Shaping a nanobody to a helical face of 4a-hydroxytetrahydrobiopterin dehydratase

A tyrosine projecting from a helix was the landmark of the chosen site on 4a-hydroxytetrahydrobiopterin dehydratase from Trebonia sp. The binder was a nanobody of 114 residues.

Target sequence: MDKLTSQQVTAELGTTPGWDVADGQLTRTVTRKDFRDALLYVNAIGYLAEQANHHPDIAITSWNKVTLHLVTHSAGGLTAKDFALARQISELG

Starting nanobody: QVQLQESGGGLVQAGGSLRLSCAASGSSISGLITGWYRQAPGKQREFVAISQDDYSIYAGSVKGRFTISRDNAKNTVYLQMNSLEPEDTAVYYCNVKASGDNYWGQGTQVTVSA

Backbone model:
């Protein structure tokens, strides 16, 4: 996967609601119902990451907030893989 | 060791419903993460739904149509599938996470005709 240009990132971000770009990475923080729901949500994300063979940084903070970071380290920036996985995560319900 | 056996698959017309069952033995599933996955011919196994206690999470392609549930007294996990579409055709697998391991059933075939 090739690193996206700034213009391409802006275009992809326009079709990836709920995600932002910070420090060259896709990021999202989702507030869950409680700690158990946050843990289950992380498990669902784990299954999606394994399916995609592409793994976000995942943190649970403040007991029910899940923060996600996506980047393609081998490309030195954001790629289509990051946005594809971000969209799948956004669709989890 | 947990052993899982799926059942309830079959042939159904589009728009129809099926209920899959996954009977667990060897250990209680109470409190464990349980789930359903599916694999269509020529595709990778994909996530469908997971639950723990009264919490559940669904893949976008099935939310609103499928419901995961369980009966701890019968040690059984269910997947109610409504408004079935031909794209739901796959072998459906039950999964349980126990003691750091994942346990899988042998799968049950679901075929949705147009």
């Amino acid at each position: 996967m090739d690193k996206l240009t700034s213009q391409q990132v802006t275009a992809e971000l326009g079709t990836t609601p709920g995600w932002d770009v910070a420090d060259g990475q896709l990021t999202r923080t989702v507030t869950r119902k409680d700690f158990r729901d946050a843990l289950l949500y992380v498990n669902a994300i784990g299954y999606l990451a394994e399916q995609a063979n592409h793994h976000p940084d995942i943190a649970i903070t403040s007991w029910n907030k899940v923060t996600l970071h996506l980047v393609t380290h081998s490309a030195g920036g954001l790629t289509a893989k990051d946005f594809a996985l971000a969209r799948q995560i956004s669709e989890l319900g | 060791q947990v052993q899982l056996q799926e059942s309830g698959g079959g042939l159904v017309q589009a728009g129809g419903s099926l209920r899959l069952s996954c009977a667990a033995s060897g250990s209680s599933i109470s409190g464990l993460i349980t789930g359903w996955y599916r694999q269509a011919p020529g595709k990778q196994r994909e996530f469908v739904a997971i639950s723990q206690d009264d919490y559940s999470i669904y893949a976008g392609s099935v939310k609103g149509r499928f419901t995961i549930s369980r009966d701890n007294a019968k040690n059984t996990v269910y997947l109610q599938m409504n408004s079935l579409e031909p794209e739901d055709t796959a072998v459906y697998y039950c999964n349980v996470k126990a003691s750091g391991d994942n346990y899988w059933g042998q799968g049950t075939q679901v075929t949705v005709s147009a």

No experiment stands behind this account, since every structure and outcome is a computed prediction. Residues are numbered sequentially along each chain, not by an antibody scheme.

In the starting model, that tyrosine, target Tyr47, met the nanobody's framework residues Tyr37 and Phe47. Binder Ile33, Ile50 and Ile57 gathered around target Leu40, while the CDR2 loop reached both the charged stretch from Lys33 to Asp37 and the target's terminal Gly93. Each mutant was built from the best design so far, the incumbent, and replaced it only if superior. All edits were to the nanobody.

The first mutant, Ser56 to Thr in CDR2 with Asn95 to Gln in CDR3, was inferior by the score. The serine had grazed target Leu40 and Gly93, and the asparagine target Tyr47. Each edit added just one carbon, yet the mutant had no reliable docked pose, and neither could be blamed separately.

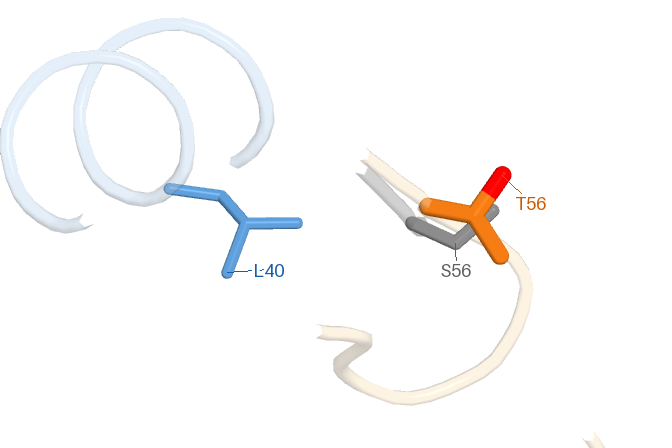
Ser56 to Thr near target Leu40, with the old side chain gray, the new one orange and the target blue. Dashes in these pictures mark polar contacts in a single prediction; the discussion ignores those that don't recur across predictions.

Gln52 to Phe with Ser56 to Val, both in CDR2, scored as far inferior. The glutamine had lightly touched target Arg36 and Leu40. Two polar side chains became larger and hydrophobic, perhaps unsuitably so near a charged surface, and the model could no longer place the binder confidently.

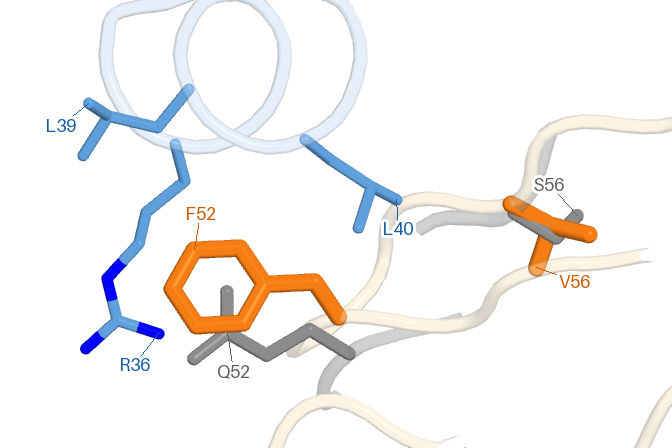
Gln52 to Phe and Ser56 to Val, laid onto the earlier pose, with target Arg36 and Leu40.

Pairing Ile50 to Thr with Tyr55 to Phe in CDR2 also gave a far inferior mutant. The isoleucine had rested against target Leu40, Asn43 and Ala44, and the tyrosine had hydrogen bonded to target Asp34. Losing nonpolar bulk at one position or the hydroxyl at the other might explain why docking became uncertain.

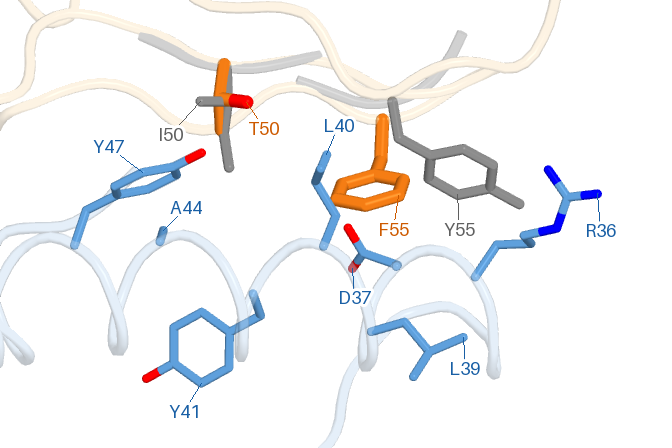
Ile50 to Thr and Tyr55 to Phe, laid onto the earlier pose, with target Arg36, Asp37, Leu40 and Ala44.

In CDR1, Ile33 to Phe with Thr34 to Val was far inferior by the score. Ile33 had leaned on target Leu40, whereas Thr34 had no lasting contact. No dependable pose emerged. The ring may have been too large, although the valine could have disturbed the nanobody itself.

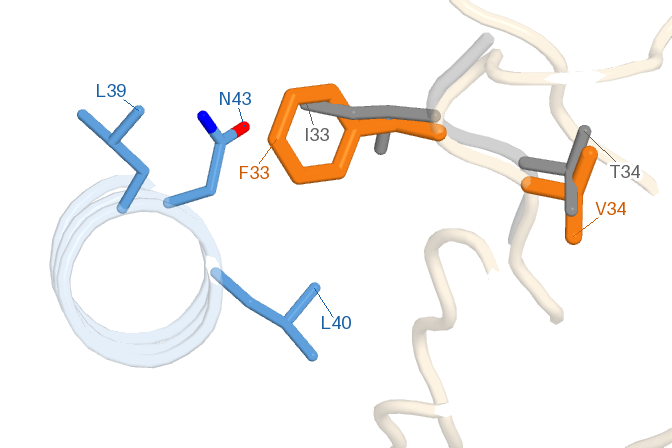
Ile33 to Phe and Thr34 to Val, with target Leu39, Leu40 and Asn43.

The score judged Ile50 to Arg with Tyr58 to Ser, both in CDR2, far inferior. Tyr58 had made a backbone-to-backbone hydrogen bond with target Gly93, which serine could in principle also make. A long, charged arginine against target Leu40 and Ala44 therefore seemed the likelier cause of the uncertain docking, though it was not tried alone.

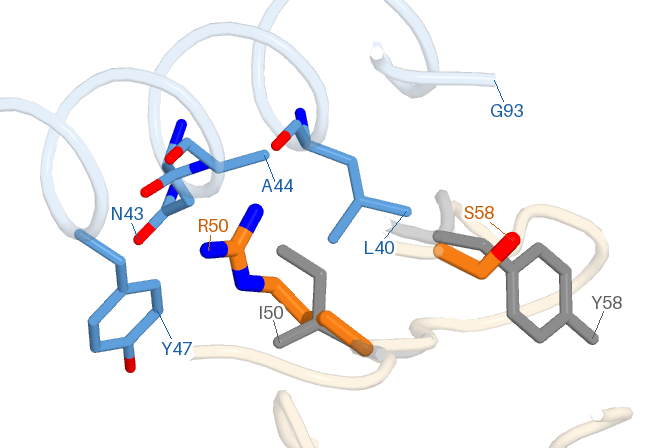
Ile50 to Arg and Tyr58 to Ser, laid onto the earlier pose, with target Leu40, Ala44 and Gly93.

Ile33 to Tyr, combined with Ser99 to Gly in CDR3, proved far inferior. Ser99 had made no persistent contact, though glycine could loosen its loop. Both mutants with a ring at position 33 now lacked a credible pose, hinting that space beside target Leu40 was limited.

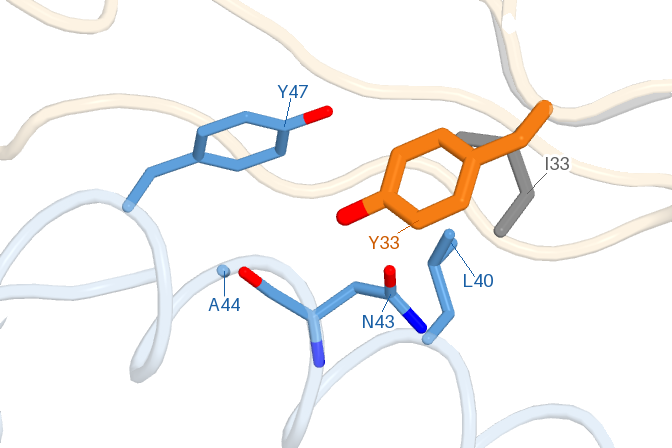
Ile33 to Tyr, laid onto the earlier pose, with target Leu40, Asn43 and Tyr47.

Asp54 to Glu with Tyr58 to Phe, in CDR2, was superior by the score and became the incumbent. Neither acid at position 54 held a steady contact, and Phe58 kept the backbone bond to target Gly93. That bond evidently needed no hydroxyl, but the contacts did not explain the gain.

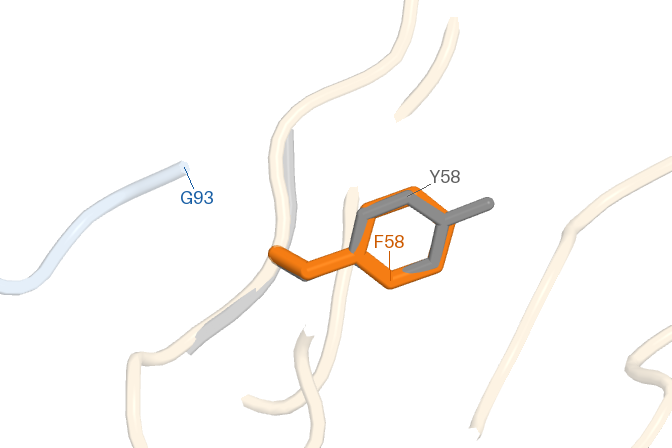
Tyr58 to Phe beside target Gly93.

Tyr55 to Trp with Ser56 to Asn made a far inferior mutant. The tyrosine had lain against target Asp34, Arg36 and Asp37, hydrogen bonding to Asp34. Tryptophan is bulkier and lacks the hydroxyl, but either enlargement could have left the binder without a settled position.

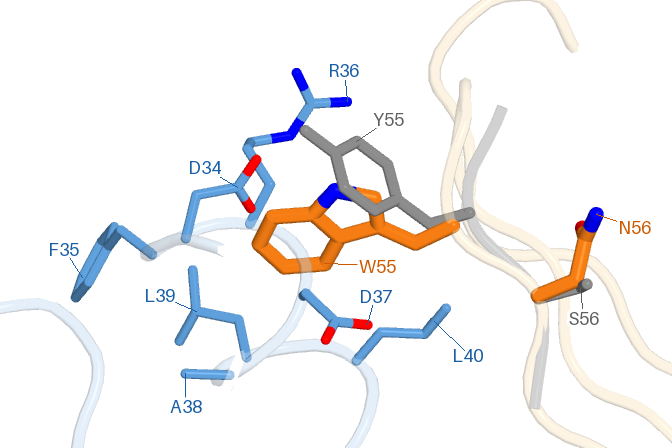
Tyr55 to Trp and Ser56 to Asn, laid onto the earlier pose, with target Asp34, Arg36 and Asp37.

With Gln52 to Asp and Tyr55 to Asp, the mutant was superior and took over as incumbent. Asp52 turned a glancing contact into a salt bridge with target Arg36. Asp55 exchanged the tyrosine's packing and hydrogen bond for salt bridges to target Lys33 and Arg36. Binder Asp53 lost its own bridge to Arg36, and Asp55 sat near the like charge of target Asp37, but the new pairings apparently outweighed those costs. The credit belonged to the two edits jointly.

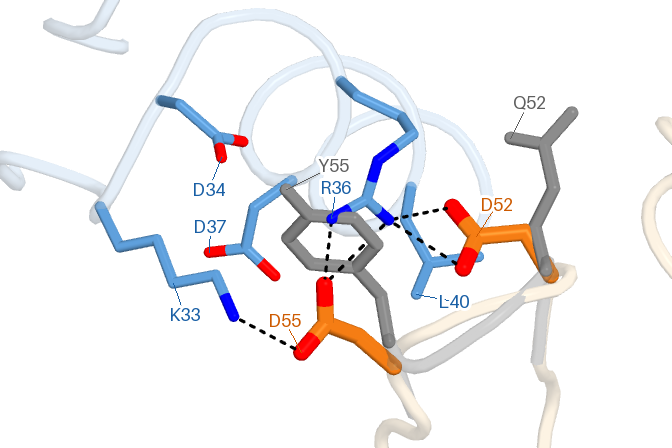
Gln52 to Asp and Tyr55 to Asp, with target Lys33, Arg36 and Asp37.

Asp52 to Glu, on its own, was inferior by the score. The glutamate lay against target Arg36 and Leu40 but formed no salt bridge, and binder Asp53 resumed that role. Since the charge was unchanged, the shorter side chain probably positioned its carboxylate better.

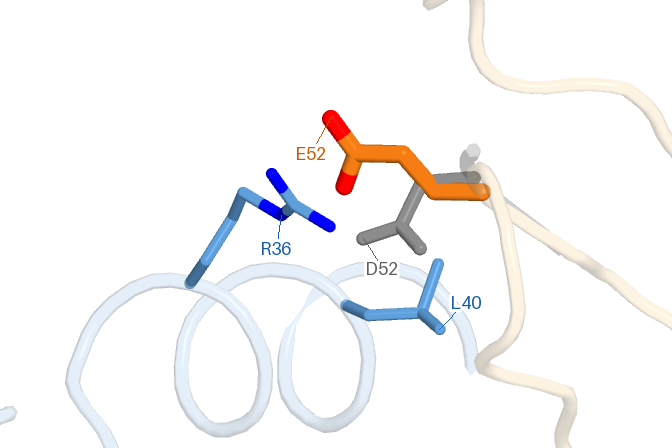
Asp52 to Glu beside target Arg36 and Leu40.

Asp52 to His scored as far inferior. A largely neutral ring replaced the acid paired with target Arg36, and no trustworthy pose remained. Together with the glutamate result, this suggested that both charge and size mattered here.

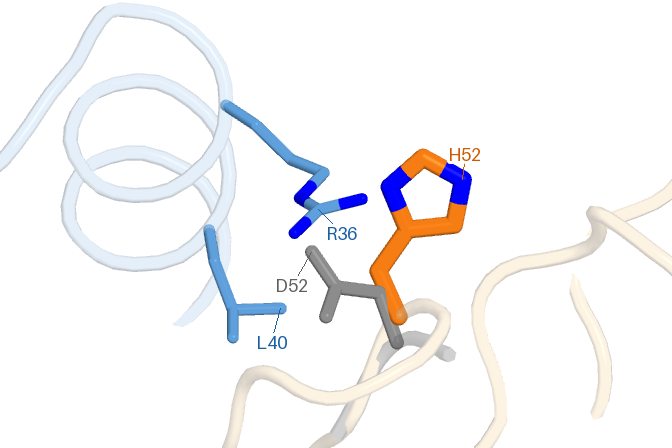
Asp52 to His beside target Arg36 and Leu40.

In CDR3, Asn95 to Val with Asn102 to Leu was inferior to the incumbent. Asn95 had by now formed a hydrogen bond to target Tyr47, whereas valine made no steady contact. Leu102 pressed on that tyrosine where asparagine had only brushed it, but the added packing seemingly did not repay the lost bond.

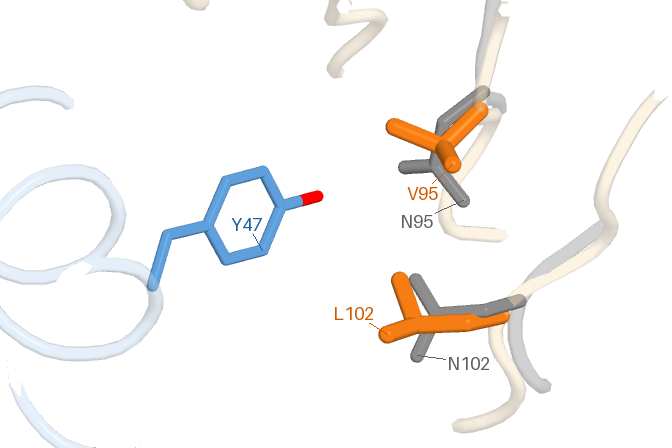
Asn95 to Val and Asn102 to Leu around target Tyr47.

Asp52 to Glu together with Lys97 to Leu in CDR3 was far inferior by the score. The lysine had only skimmed target Asn43 and Tyr47, yet docking became unreliable. Glu52 alone had cost less and kept a pose, so the leucine probably added to the damage.

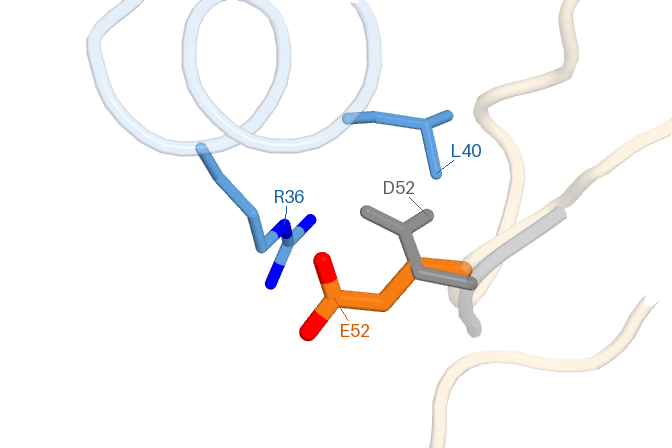
Asp52 to Glu, with target Arg36 and Leu40.

The single edit Ile57 to Lys in CDR2 came out far inferior. Isoleucine had nestled against target Leu40, Tyr41 and Leu92. Lysine retained some packing and gained a salt bridge to target Asp37, but it lost Tyr41 and approached the positive Arg32. The bond from binder Phe58 to target Gly93 also vanished. One new salt bridge apparently could not offset disturbing this hydrophobic patch.

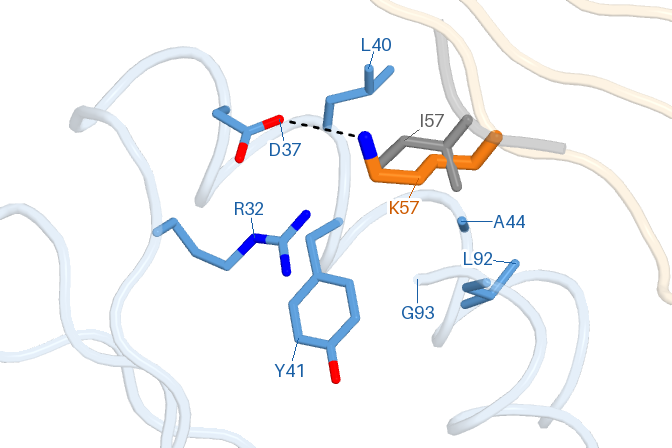
Ile57 to Lys among target Arg32, Asp37, Leu40, Tyr41 and Leu92.

Asp55 to Glu with Phe58 to Tyr was far inferior by the score and yielded no convincing pose. Asp55 had bridged target Lys33 and Arg36, while Phe58 had bonded to Gly93. Because tyrosine had made that same bond in the starting design, suspicion fell more on the longer acid, although the edits were not separated.

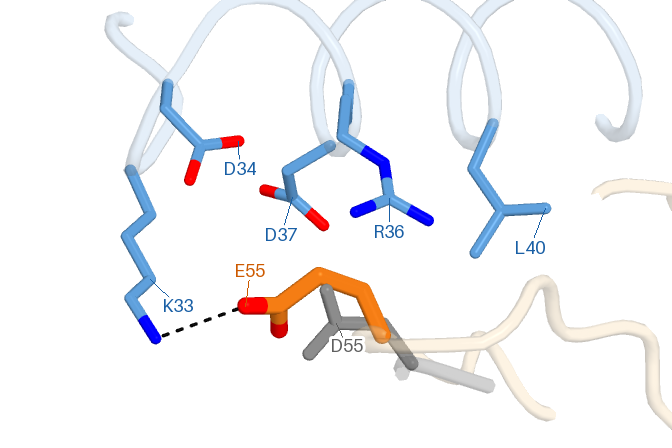
Asp55 to Glu, with target Lys33, Arg36 and Asp37.

The score rated Ala59 to Val in CDR2 superior, making this mutant the incumbent. Alanine had grazed target Glu91 and Leu92, and valine also just reached Leu48. Elsewhere, binder Lys63 gained packing on target Gly93 and binder Lys97 on target Tyr47, while binder Phe47 lost contact with Leu92. The larger side chain may have helped by subtly reseating the nanobody.

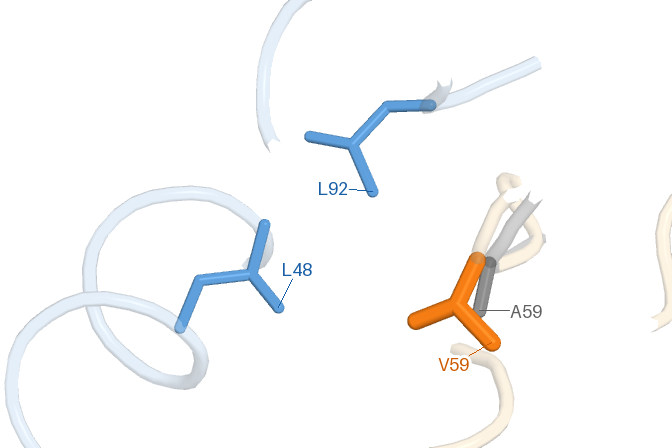
Ala59 to Val near target Leu48 and Leu92.

Lys97 to Gln was inferior by the score. The lysine's packing against target Tyr47 gave way to a hydrogen bond with the same residue. As leucine had also appeared unhelpful here, lysine's combination of length, flexibility and charge may have mattered more than either polarity or hydrophobicity alone.

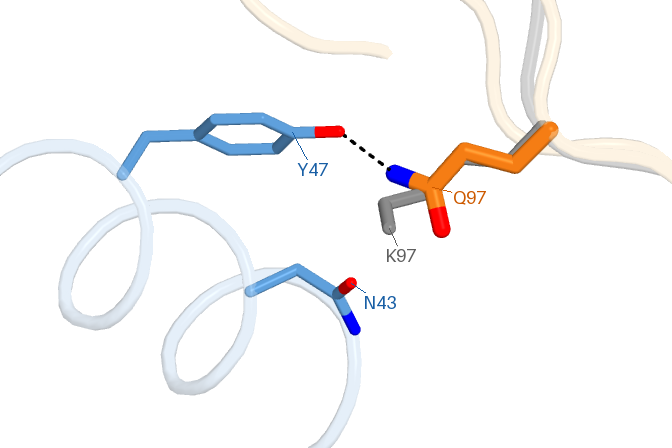
Lys97 to Gln beside target Asn43 and Tyr47.

Ile57 to Leu with Asn102 to Glu scored about level with the incumbent and was not kept. Leucine stayed on target Leu40 and Tyr41, trading Leu92 for Gly93. Glu102 preserved a hydrogen bond that Asn102 had by then made to target Tyr47, and binder Lys97 gained one to Asn43. Each replacement appeared to do much the same job as its predecessor.

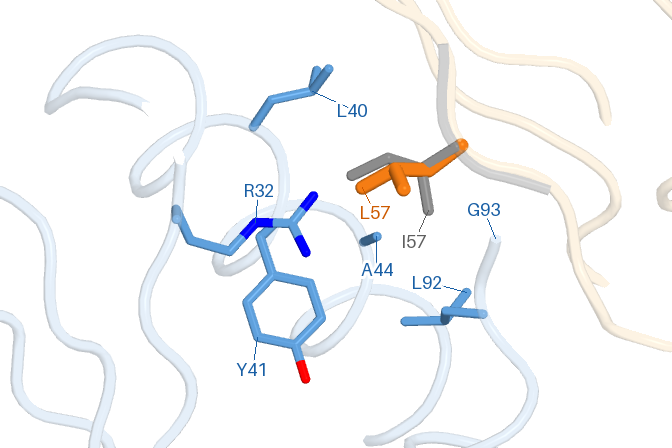
Ile57 to Leu among target Leu40, Tyr41, Leu92 and Gly93.

Ser56 to Arg, alone, was far inferior by the score. Serine had made only faint contact with target Leu40 and Gly93, but arginine left the binder without a reliable pose. Every larger residue tried here had appeared in an inferior mutant, suggesting a need for a small side chain, though only arginine was examined by itself.

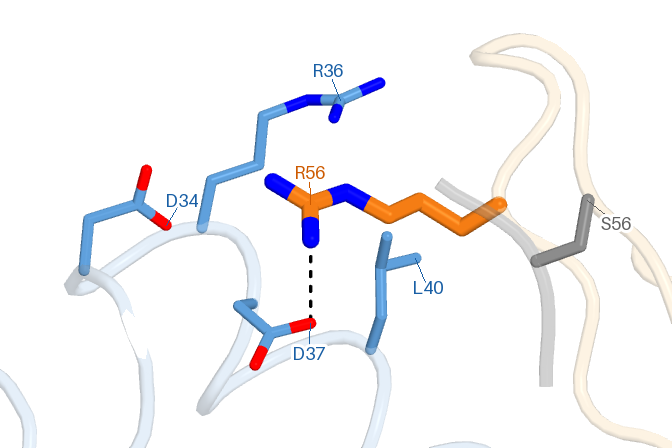
Ser56 to Arg, with target Asp34, Arg36, Asp37 and Leu40.

The best design overall carried Gln52 to Asp, Asp54 to Glu, Tyr55 to Asp, Tyr58 to Phe and Ala59 to Val, all in CDR2. It was far superior to the start by the score, and its interface was predicted with confidence. In this model Asp55 kept its salt bridge to target Lys33, while Asp52 and Glu54 lay against target Arg36 without forming one, so the exact ion pairs remained uncertain.

Final nanobody: QVQLQESGGGLVQAGGSLRLSCAASGSSISGLITGWYRQAPGKQREFVAISDDEDSIFVGSVKGRFTISRDNAKNTVYLQMNSLEPEDTAVYYCNVKASGDNYWGQGTQVTVSA

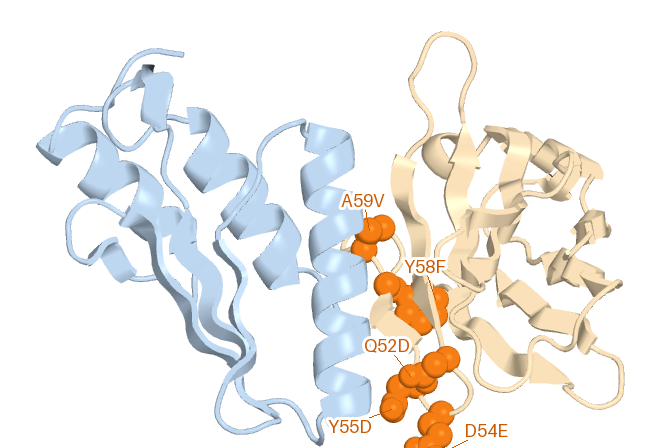
The whole final complex, with the target pale blue, the binder pale orange and side chains that differ from the start as orange spheres.

The predictions favored aliphatic side chains at binder positions 33, 50 and 57 over the patch formed by target Leu40, Tyr41, Ala44 and Leu92, with valine at 59 on its edge. Facing target Lys33 and Arg36, they favored short acids at binder positions 52 and 55. Target Tyr47 was best served by packing from binder Tyr37, Phe47 and Lys97 and by hydrogen bonds from polar residues at 95 and 102. Binder Phe58 and Lys63 held the target's tail through hydrogen bonds to its backbone. The changes to avoid, by these predictions, were a positive charge at 57, a longer acid or a ring at 52, loss of lysine at 97 and added bulk at 56. On the weaker evidence of paired edits, so were rings at 33, polar residues at 50 and a longer acid at 55.